# Substitutions in a nanobody against a Pseudoalteromonas solute-binding protein

A surface that mixes carboxylates with aromatic rings poses two chemical problems at once. A partner must cover the nonpolar patches, and it must also compensate any charged or polar group from which it strips water. The site considered here, on the solute-binding protein family 3/N-terminal domain-containing protein of Pseudoalteromonas, is such a surface, built largely from loops rich in glutamate and aspartate and interspersed with tyrosine, tryptophan and proline.

The target sequence is: MHTLYAVSAIVLLMMQLWSSSSWGTPAPLRICFERWWPYSYVDESMQAKGIEVDLIRYALSHSGTDVIFTELPYKRCVEAVNQGKLDFTLHVDETDGLAMLDQSFVNWELTLAVAIKRQESFYEQAVQRSPIILIAEEYPYPDEVYSALKALNADIVTRSYYESTDAQAKSFFATLSDSRVDAIVVDRTWAAKIIHDFDLPVALLHNLHIEPQYIGYHPNNEKKALRLQHLLSSIPESVKKEIERRYQQP

The binder is a 120-residue nanobody (VHH), which starts as: QLQLVESGGGLVQPGGSLRLSCEASGFLGNVGNMAWYRQAPGKQRELVAFITPGGFTNYADSVKGRFTISRDNAKNTVYLQMNSLRPEDTAIYYCAKRRLRGPLAYPAYWGKGTPVTVSS

Folding the sequences together gives this model.
């Protein structure tokens, strides 16, 4: 009688110990982002993709720590991190009250797009005549961009907000081929992908602005943050460039 | 906790002036990209003006030359000076902090609004 109870108790205890031994595998990092193609987004298959997603997956690939990405509106990402429901959010604004990693691993690069036939002549012609430069309407560009346009003595024109990654972006670039404008201020990585995918006769000039993108966390998660930063910092430059190239050329 | 508090709204006659203030609290550092929006009865909320950290400003066509947005970074406060007011300026005016995301800029945080009525 008591030998059956003893065997049952041992089996139940072993089952409880087996369950708790799973805690030896680190809980996955929970990382939030708002859609920003091609840096971080969810594709049609509901899979997280993008330059930052791929860098983070690579950094964690040999660490024994998994990652779960969640796409939410930015305010909800910040709130979830502040409440301890998620560990990190991408692309934080310094005014949101989150701590940030000390280093950036992705840059937002702004440049001028021009008709490819004008790639070598644009700056020379800008000396002779004020270039007409298109910017997005109601967009508060970094101040360095406005300074660069002023230095070119540019005539600034604006257009309603453009779409990000689909064929509708082609009409945005059509203003160059119609000679209605001399240049357009664009995100380099976004524009490179569109130009390549649709074989547009457009060239990208040297960057006007480079803005580092930082990962945000709640200050109480400093240990996880330092580990993630170390792993990201250990990515070989060649791997980082290969990941970036993946989203510039299919 | 981040808060945006508007003040300075009220009733004013056509051709009059008002100065709206937006005080930000709960921010670490500067308030970043700030804007004023308005919503007239039965209409969509619309951008009135924005100001960048470096002081670049932009205005809706309907208010250019009449309205001036400015900022005092030491006080984390943004102002909207409204001159030559017209009845069509009647709206609830909202302060907003705008988030910058590549080709997207949009209000991420809103104040509660301050009503402005322009009538005789």

All structures and binding outcomes below come from computation, and none has been measured. Residues are numbered sequentially along each chain, without an antibody numbering scheme. Each mutant is made from, and compared with, the current lead, meaning the best design up to that point.

## Gly102Tyr

In the Gly102Tyr mutant, predicted binding is far weaker than in the starting design. Gly102 lies in CDR3, where its backbone forms a hydrogen bond to target Tyr139. With tyrosine in its place, the nanobody cannot be positioned reliably on the target. Glycine needs little room and adopts backbone angles that other residues resist, and either property may matter here.

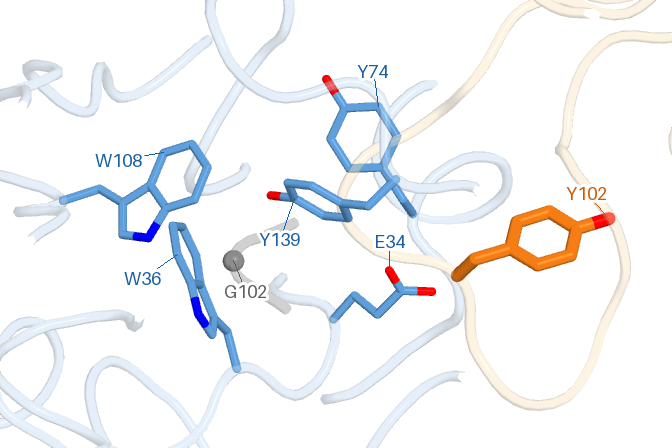
Gly102Tyr is overlaid on the earlier pose, with the old residue gray, the new side chain orange and target residues, including Trp36, Trp108 and Tyr139, blue. Here and below, any dashes link polar atoms that lie close in one sampled model; the text goes by what most predictions agree on, which may be fewer bonds.

## Phe56Tyr

Phe56Tyr is predicted to leave the nanobody binding more tightly. The original CDR2 phenylalanine rests against Tyr146 in a target helix. Tyrosine keeps that contact and also reaches target Asp143, while binder Arg101 gains packing against target Arg35. The added contacts may contribute, although they do not establish a role for the hydroxyl itself. This mutant becomes the current lead.

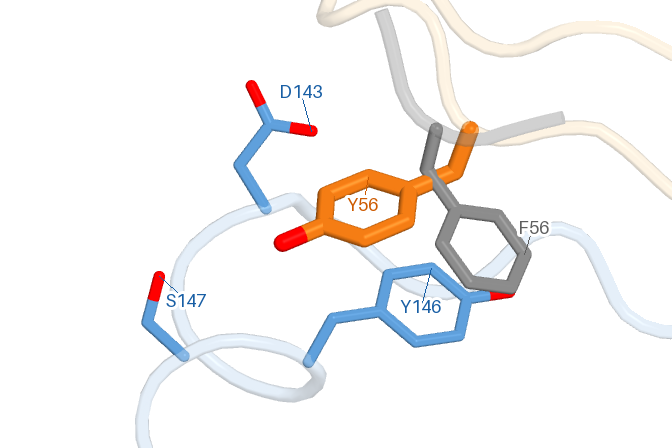
Phe56Tyr is shown beside target Asp143, Tyr146 and Ser147.

## Gly102Lys

The computed outcome of Gly102Lys is a large loss of binding. The glycine backbone bonds to target Tyr139, whereas the lysine mutant has no dependable binding geometry. A flexible, positive side chain might seem suited to an acidic site, but its charge apparently cannot make up for the loss of glycine.

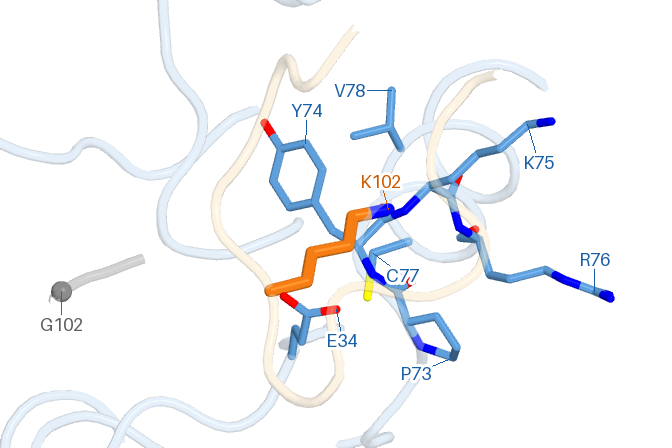
Gly102Lys is overlaid on the earlier pose near target Glu34, Tyr74 and Lys75.

## Phe50Ile

With Phe50Ile, modelled binding is much weaker than in the current lead. The CDR2 phenylalanine lies against target Glu138 and Pro140, but isoleucine only grazes target Glu137 and Glu138. Binder Thr52 also loses its packing on target Pro140, and binder Arg101 lets go of target Arg35. New hydrogen bonds from binder Asn33 and Thr52 do not compensate. A short, branched side chain probably cannot cover this loop as a broad ring does, so Phe50 stays.

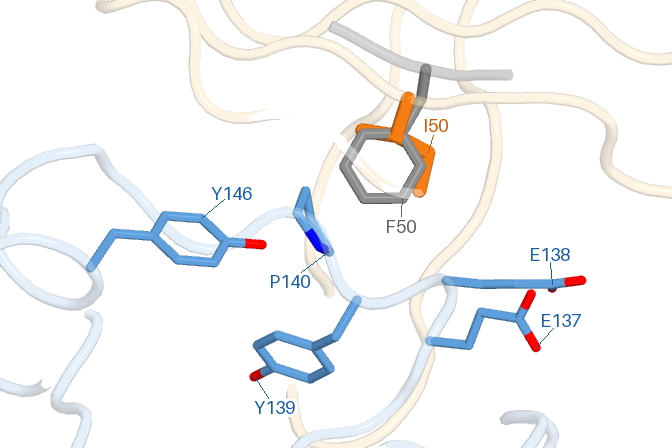
Phe50Ile is shown with the target segment from Glu137 to Pro140.

## Pro103Glu

Pro103Glu is expected to leave the nanobody binding far less tightly. This CDR3 proline nestles against target Glu163, Asp187 and Trp190, and the glutamate mutant yields no trustworthy complex. The substitution removes a rigid ring and brings a negative charge toward two acidic residues. Repulsion may add to the cost of losing proline, but this mutant cannot separate the two effects.

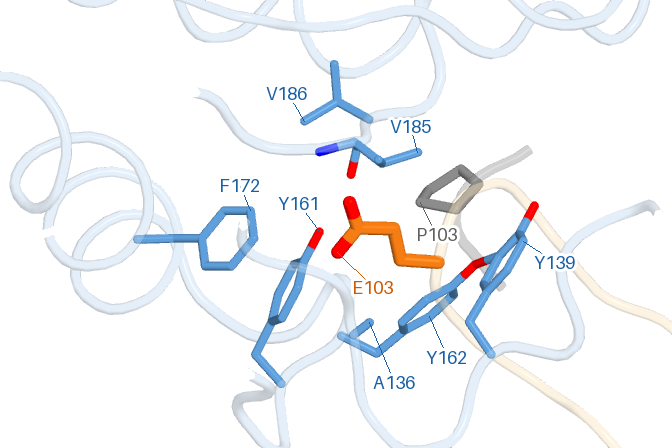
Pro103Glu is overlaid on the earlier pose near target Tyr139, Tyr161 and Tyr162.

## Pro103Gly

The predicted result of Pro103Gly is a large drop in binding. Proline's fit against target Glu163, Asp187 and Trp190 again gives way to an uncertain placement of the whole nanobody. Because glycine adds neither charge nor bulk, the simplest explanation for both substitutions is the loss of proline itself, with its packing surface and its restraint on the backbone. The current lead keeps Pro103.

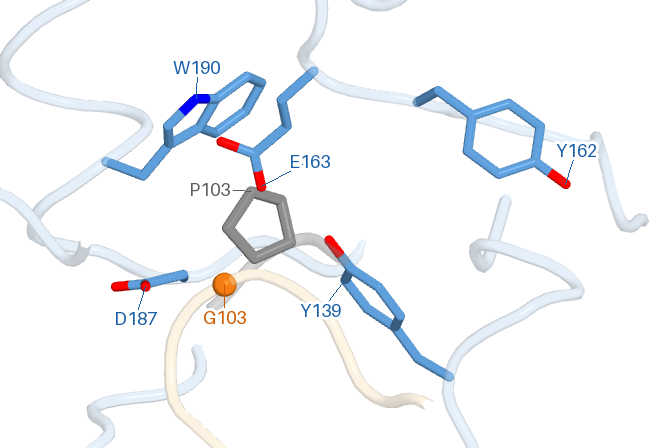
Pro103Gly is shown with target Glu163, Asp187 and Trp190.

## Leu28Thr

In the Leu28Thr mutant, computed binding is stronger than in the current lead. Leucine at this CDR1 position merely brushes target Gly97. Threonine forms hydrogen bonds to the backbone of target Glu94 and Thr95, and its own main chain pairs with that of Thr95. A small polar residue plausibly suits these peptide groups better than a hydrocarbon does.

The nanobody also shifts, so the gain may not be wholly local. Binder Leu2 meets target Asp96, and binder Thr52 and Asn58 bond to target Asp143 and the Glu137 backbone, respectively. Some contacts lapse, including that of binder Leu100 with target Trp108. Leu28Thr is carried forward with Phe56Tyr.

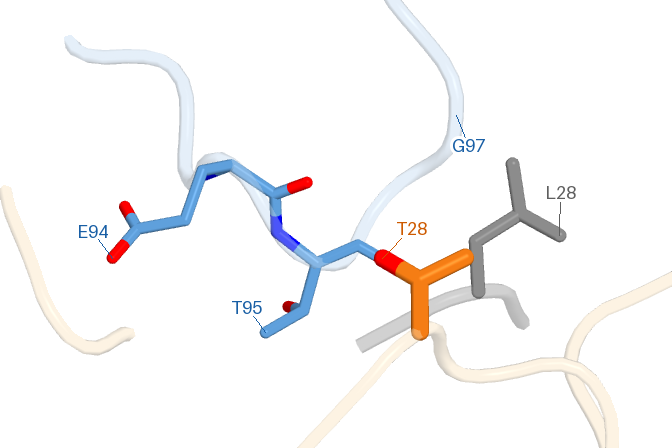
Leu28Thr is shown beside target Glu94, Thr95 and Gly97.

## Gly102Arg

Gly102Arg is predicted to loosen binding severely. In the current lead, the glycine backbone now bonds to target Gln213, but with arginine no convincing arrangement of the two proteins emerges. Tyrosine, lysine and arginine all fare alike, which suggests a need for glycine's small size or conformational freedom. Gly102 is retained.

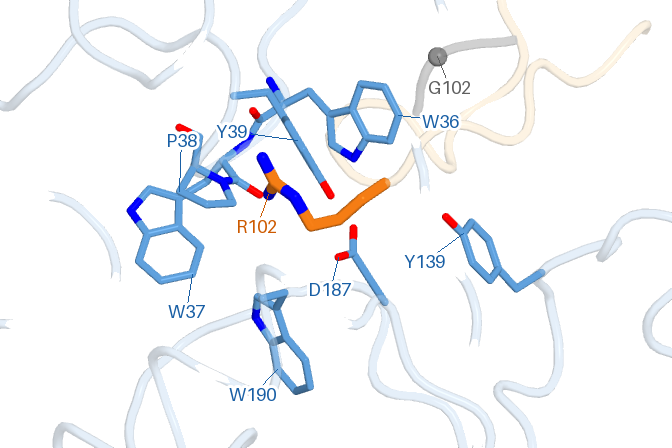
Gly102Arg is overlaid on the earlier pose near target Trp36, Tyr139, Asp187 and Trp190.

## Phe27Trp

The modelled outcome of Phe27Trp is a large loss of binding. Phe27, in CDR1, makes only glancing contact with target Thr95 and Asp96. Tryptophan and binder Lys97 both gain hydrogen bonds to the target Thr95 backbone, but the nanobody moves. Binder Thr28 loses its bond to target Glu94 and its main-chain pairing with Thr95, and binder Leu2 leaves target Asp96. The larger ring seems to gain its contact at the expense of its neighbors, and it is not kept.

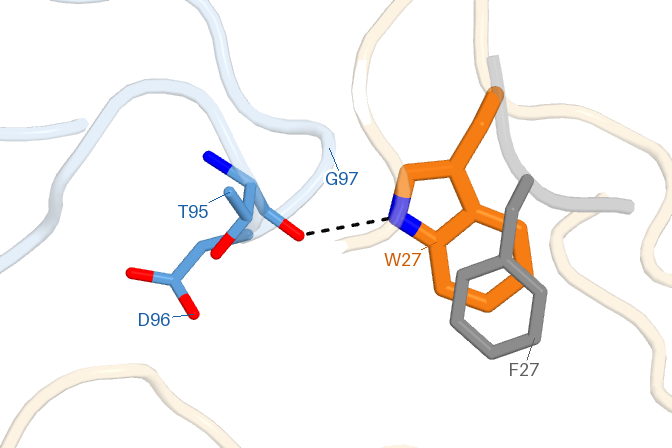
Phe27Trp is shown with target Thr95, Asp96 and Gly97.

## Arg98Leu

With Arg98Leu, predicted binding is stronger than in the current lead. The CDR3 arginine bonds to the backbone of target Glu138 and lies against Pro140, and leucine keeps only the proline contact. As the pose adjusts, binder Thr52 regains target Pro140, binder Leu100 regains target Trp108, and binder Lys97 bonds again to target Thr95. Binder Leu100 and Arg101 give up contacts with target Asp93.

Leucine may cover the proline ring without the cost of partly burying a charge. The current lead becomes Leu28Thr/Phe56Tyr/Arg98Leu.

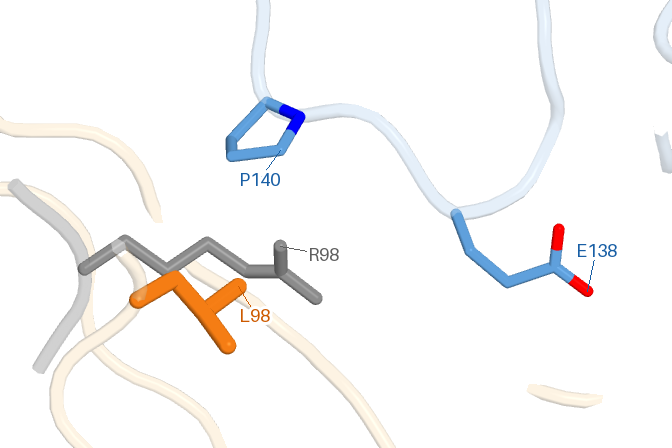
Arg98Leu is shown beside target Glu138 and Pro140.

## Asn33Ile

Asn33Ile is expected to leave the nanobody binding less tightly. Both residues contact target Pro140 from CDR1, so the local packing does not explain the difference. Elsewhere, binder Thr28 loses its bond to target Glu94 and its main-chain pairing with Thr95, while binder Leu2 parts from target Asp96. The branched side chain may disturb the way CDR1 sits. Asn33 stays.

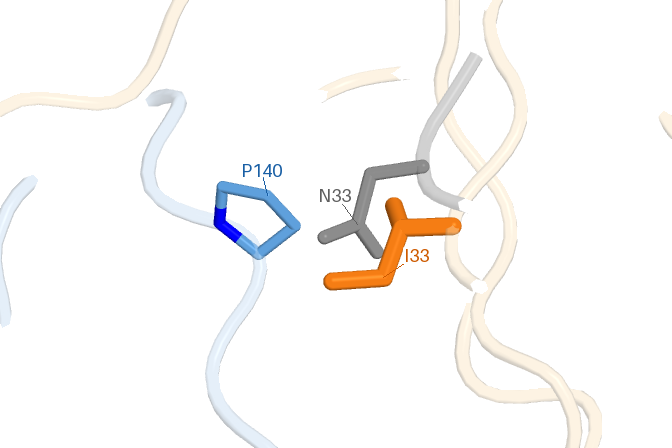
Asn33Ile is shown next to target Pro140.

## Phe27Leu

The computed outcome of Phe27Leu is no real change in binding. Phenylalanine skims target Thr95 and Asp96, and leucine skims Thr95 and Gly97. Binder Thr28 gains a bond to the target Gly97 backbone, while target Asp96 loses its contact with binder Leu2 and its hydrogen bond with binder Tyr109. Position 27 thus appears to tolerate a smaller hydrophobic residue, though not the larger tryptophan. The current lead is unchanged.

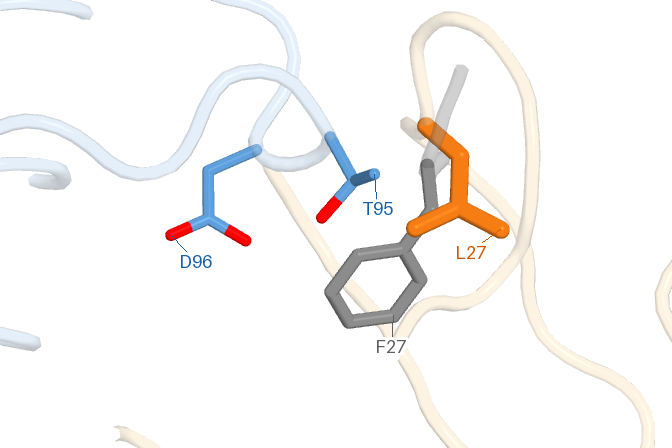
Phe27Leu is shown with target Thr95 and Asp96.

## Lys97Thr

In the Lys97Thr mutant, modelled binding is far weaker than in the current lead. This CDR3 lysine forms salt bridges with target Asp93 and Asp96 and a hydrogen bond with Thr95. Threonine, short and neutral, makes no lasting contact. Binder Leu2 and Thr28 also lose contacts with the same target loop, and new ones from binder Arg99 and Arg101 do not offset the damage. Lysine probably supplies both the reach and the charge to hold this acidic loop, and it is retained.

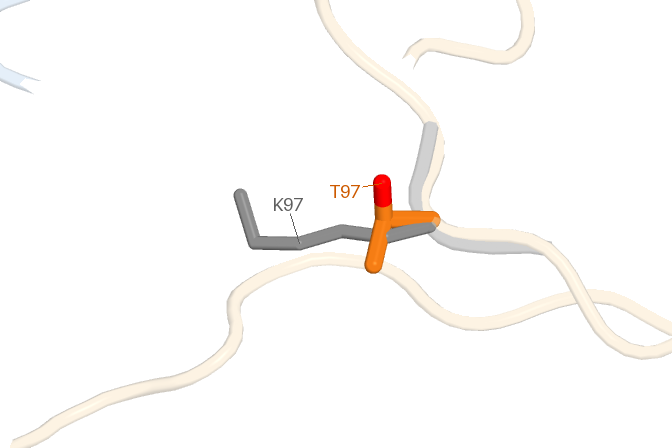
Lys97Thr is shown with the old binder overlaid on the new pose and no target residue near enough to draw.

## Tyr56Ile

Tyr56Ile is predicted to leave the nanobody binding about as tightly as before. Either side chain rests on target Tyr146, although the mutant lacks the hydrogen bond from binder Thr52 to target Asp143. In this background, nonpolar contact seems sufficient without a ring or a hydroxyl, which leaves tyrosine's earlier advantage over phenylalanine unexplained. The current lead keeps Tyr56.

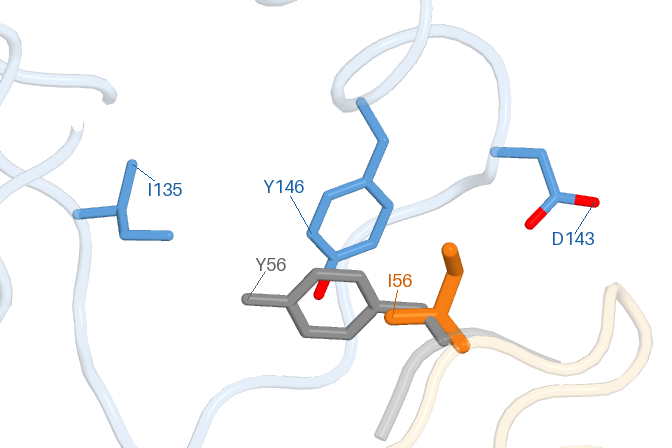
Tyr56Ile is shown with target Ile135, Asp143 and Tyr146.

## Asn33Ser

The modelled result of Asn33Ser is essentially unchanged binding. Serine touches target Pro140 as asparagine does, and the backbone of binder Gly102 gains a bond to target Trp108. Together with the isoleucine result, this suggests that small polar residues suit position 33. The substitution is not carried forward.

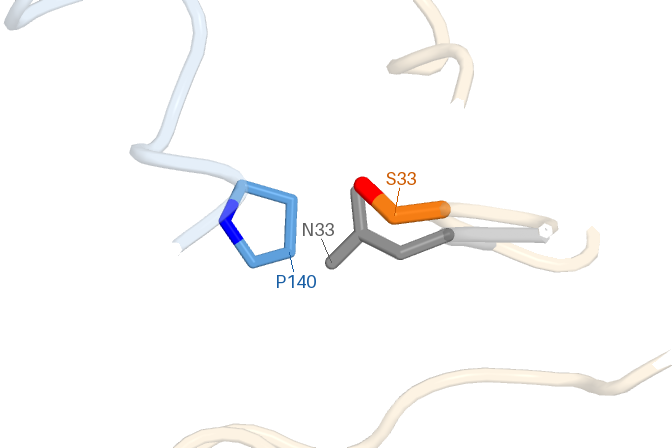
Asn33Ser is shown next to target Pro140.

## Gly32Ala

With Gly32Ala, predicted binding is about as strong as in the current lead. This CDR1 glycine scarcely reaches target Thr95, and alanine has no persistent partner. The position appears peripheral enough to accept a methyl group, and the current lead stands.

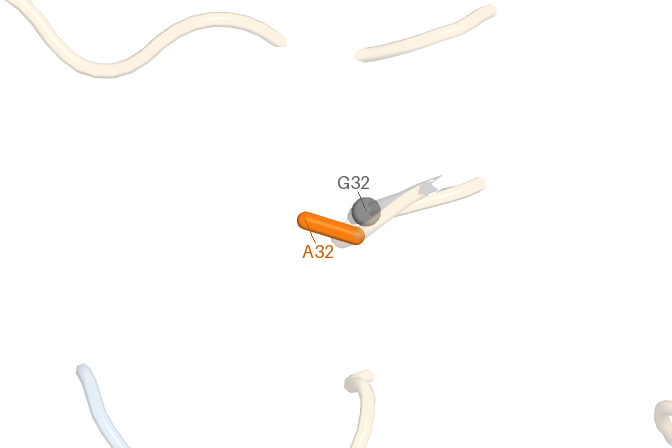
Gly32Ala is shown with no target residue close enough to draw.

## Leu28Thr/Phe56Tyr/Arg98Leu

The best design of the series carries Leu28Thr/Phe56Tyr/Arg98Leu. It is predicted to bind far better than the starting nanobody, and its interface is modelled with confidence.

Its sequence is: QLQLVESGGGLVQPGGSLRLSCEASGFTGNVGNMAWYRQAPGKQRELVAFITPGGYTNYADSVKGRFTISRDNAKNTVYLQMNSLRPEDTAIYYCAKLRLRGPLAYPAYWGKGTPVTVSS

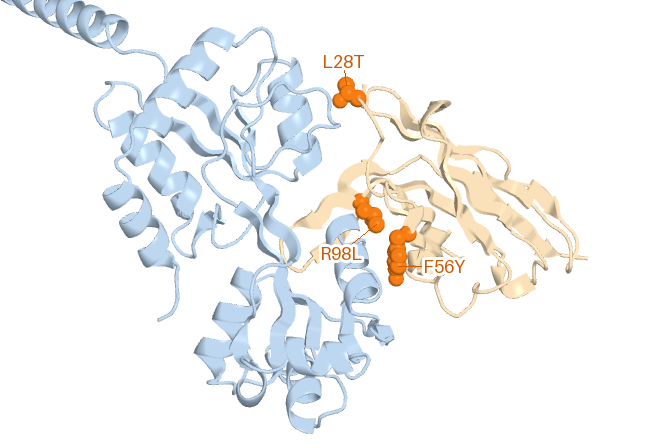
The whole final complex shows the target in pale blue, the binder in pale orange and the side chains that differ from the start as orange spheres.

## What this target asks of a binder

The predictions favor a CDR3 that sets positive charges against specific carboxylates. Binder Lys97 pairs with target Asp93 and Asp96, and binder Arg99, which is not varied here, pairs with target Glu34 and Asp93. Further along CDR3, they favor Gly102 and Pro103, where every replacement examined, even a positive one, causes a large computed loss.

Around target Pro140, the favored side chains are nonpolar, with an aromatic ring at binder position 50 and leucine at 98. The backbone of target Glu94 and Thr95 is better matched by a small hydrogen-bonding residue, threonine, at binder position 28. There is more latitude elsewhere in the binder: tyrosine or isoleucine at 56, asparagine or serine at 33, phenylalanine or leucine at 27, and glycine or alanine at 32.

The predictions argue against bulk at binder position 102, removal of the proline at 103, loss of the long cation at 97 and loss of the ring at 50. They also disfavor tryptophan at 27 and isoleucine at 33, both of which cost binder Thr28 part of its hydrogen bonding to the target backbone.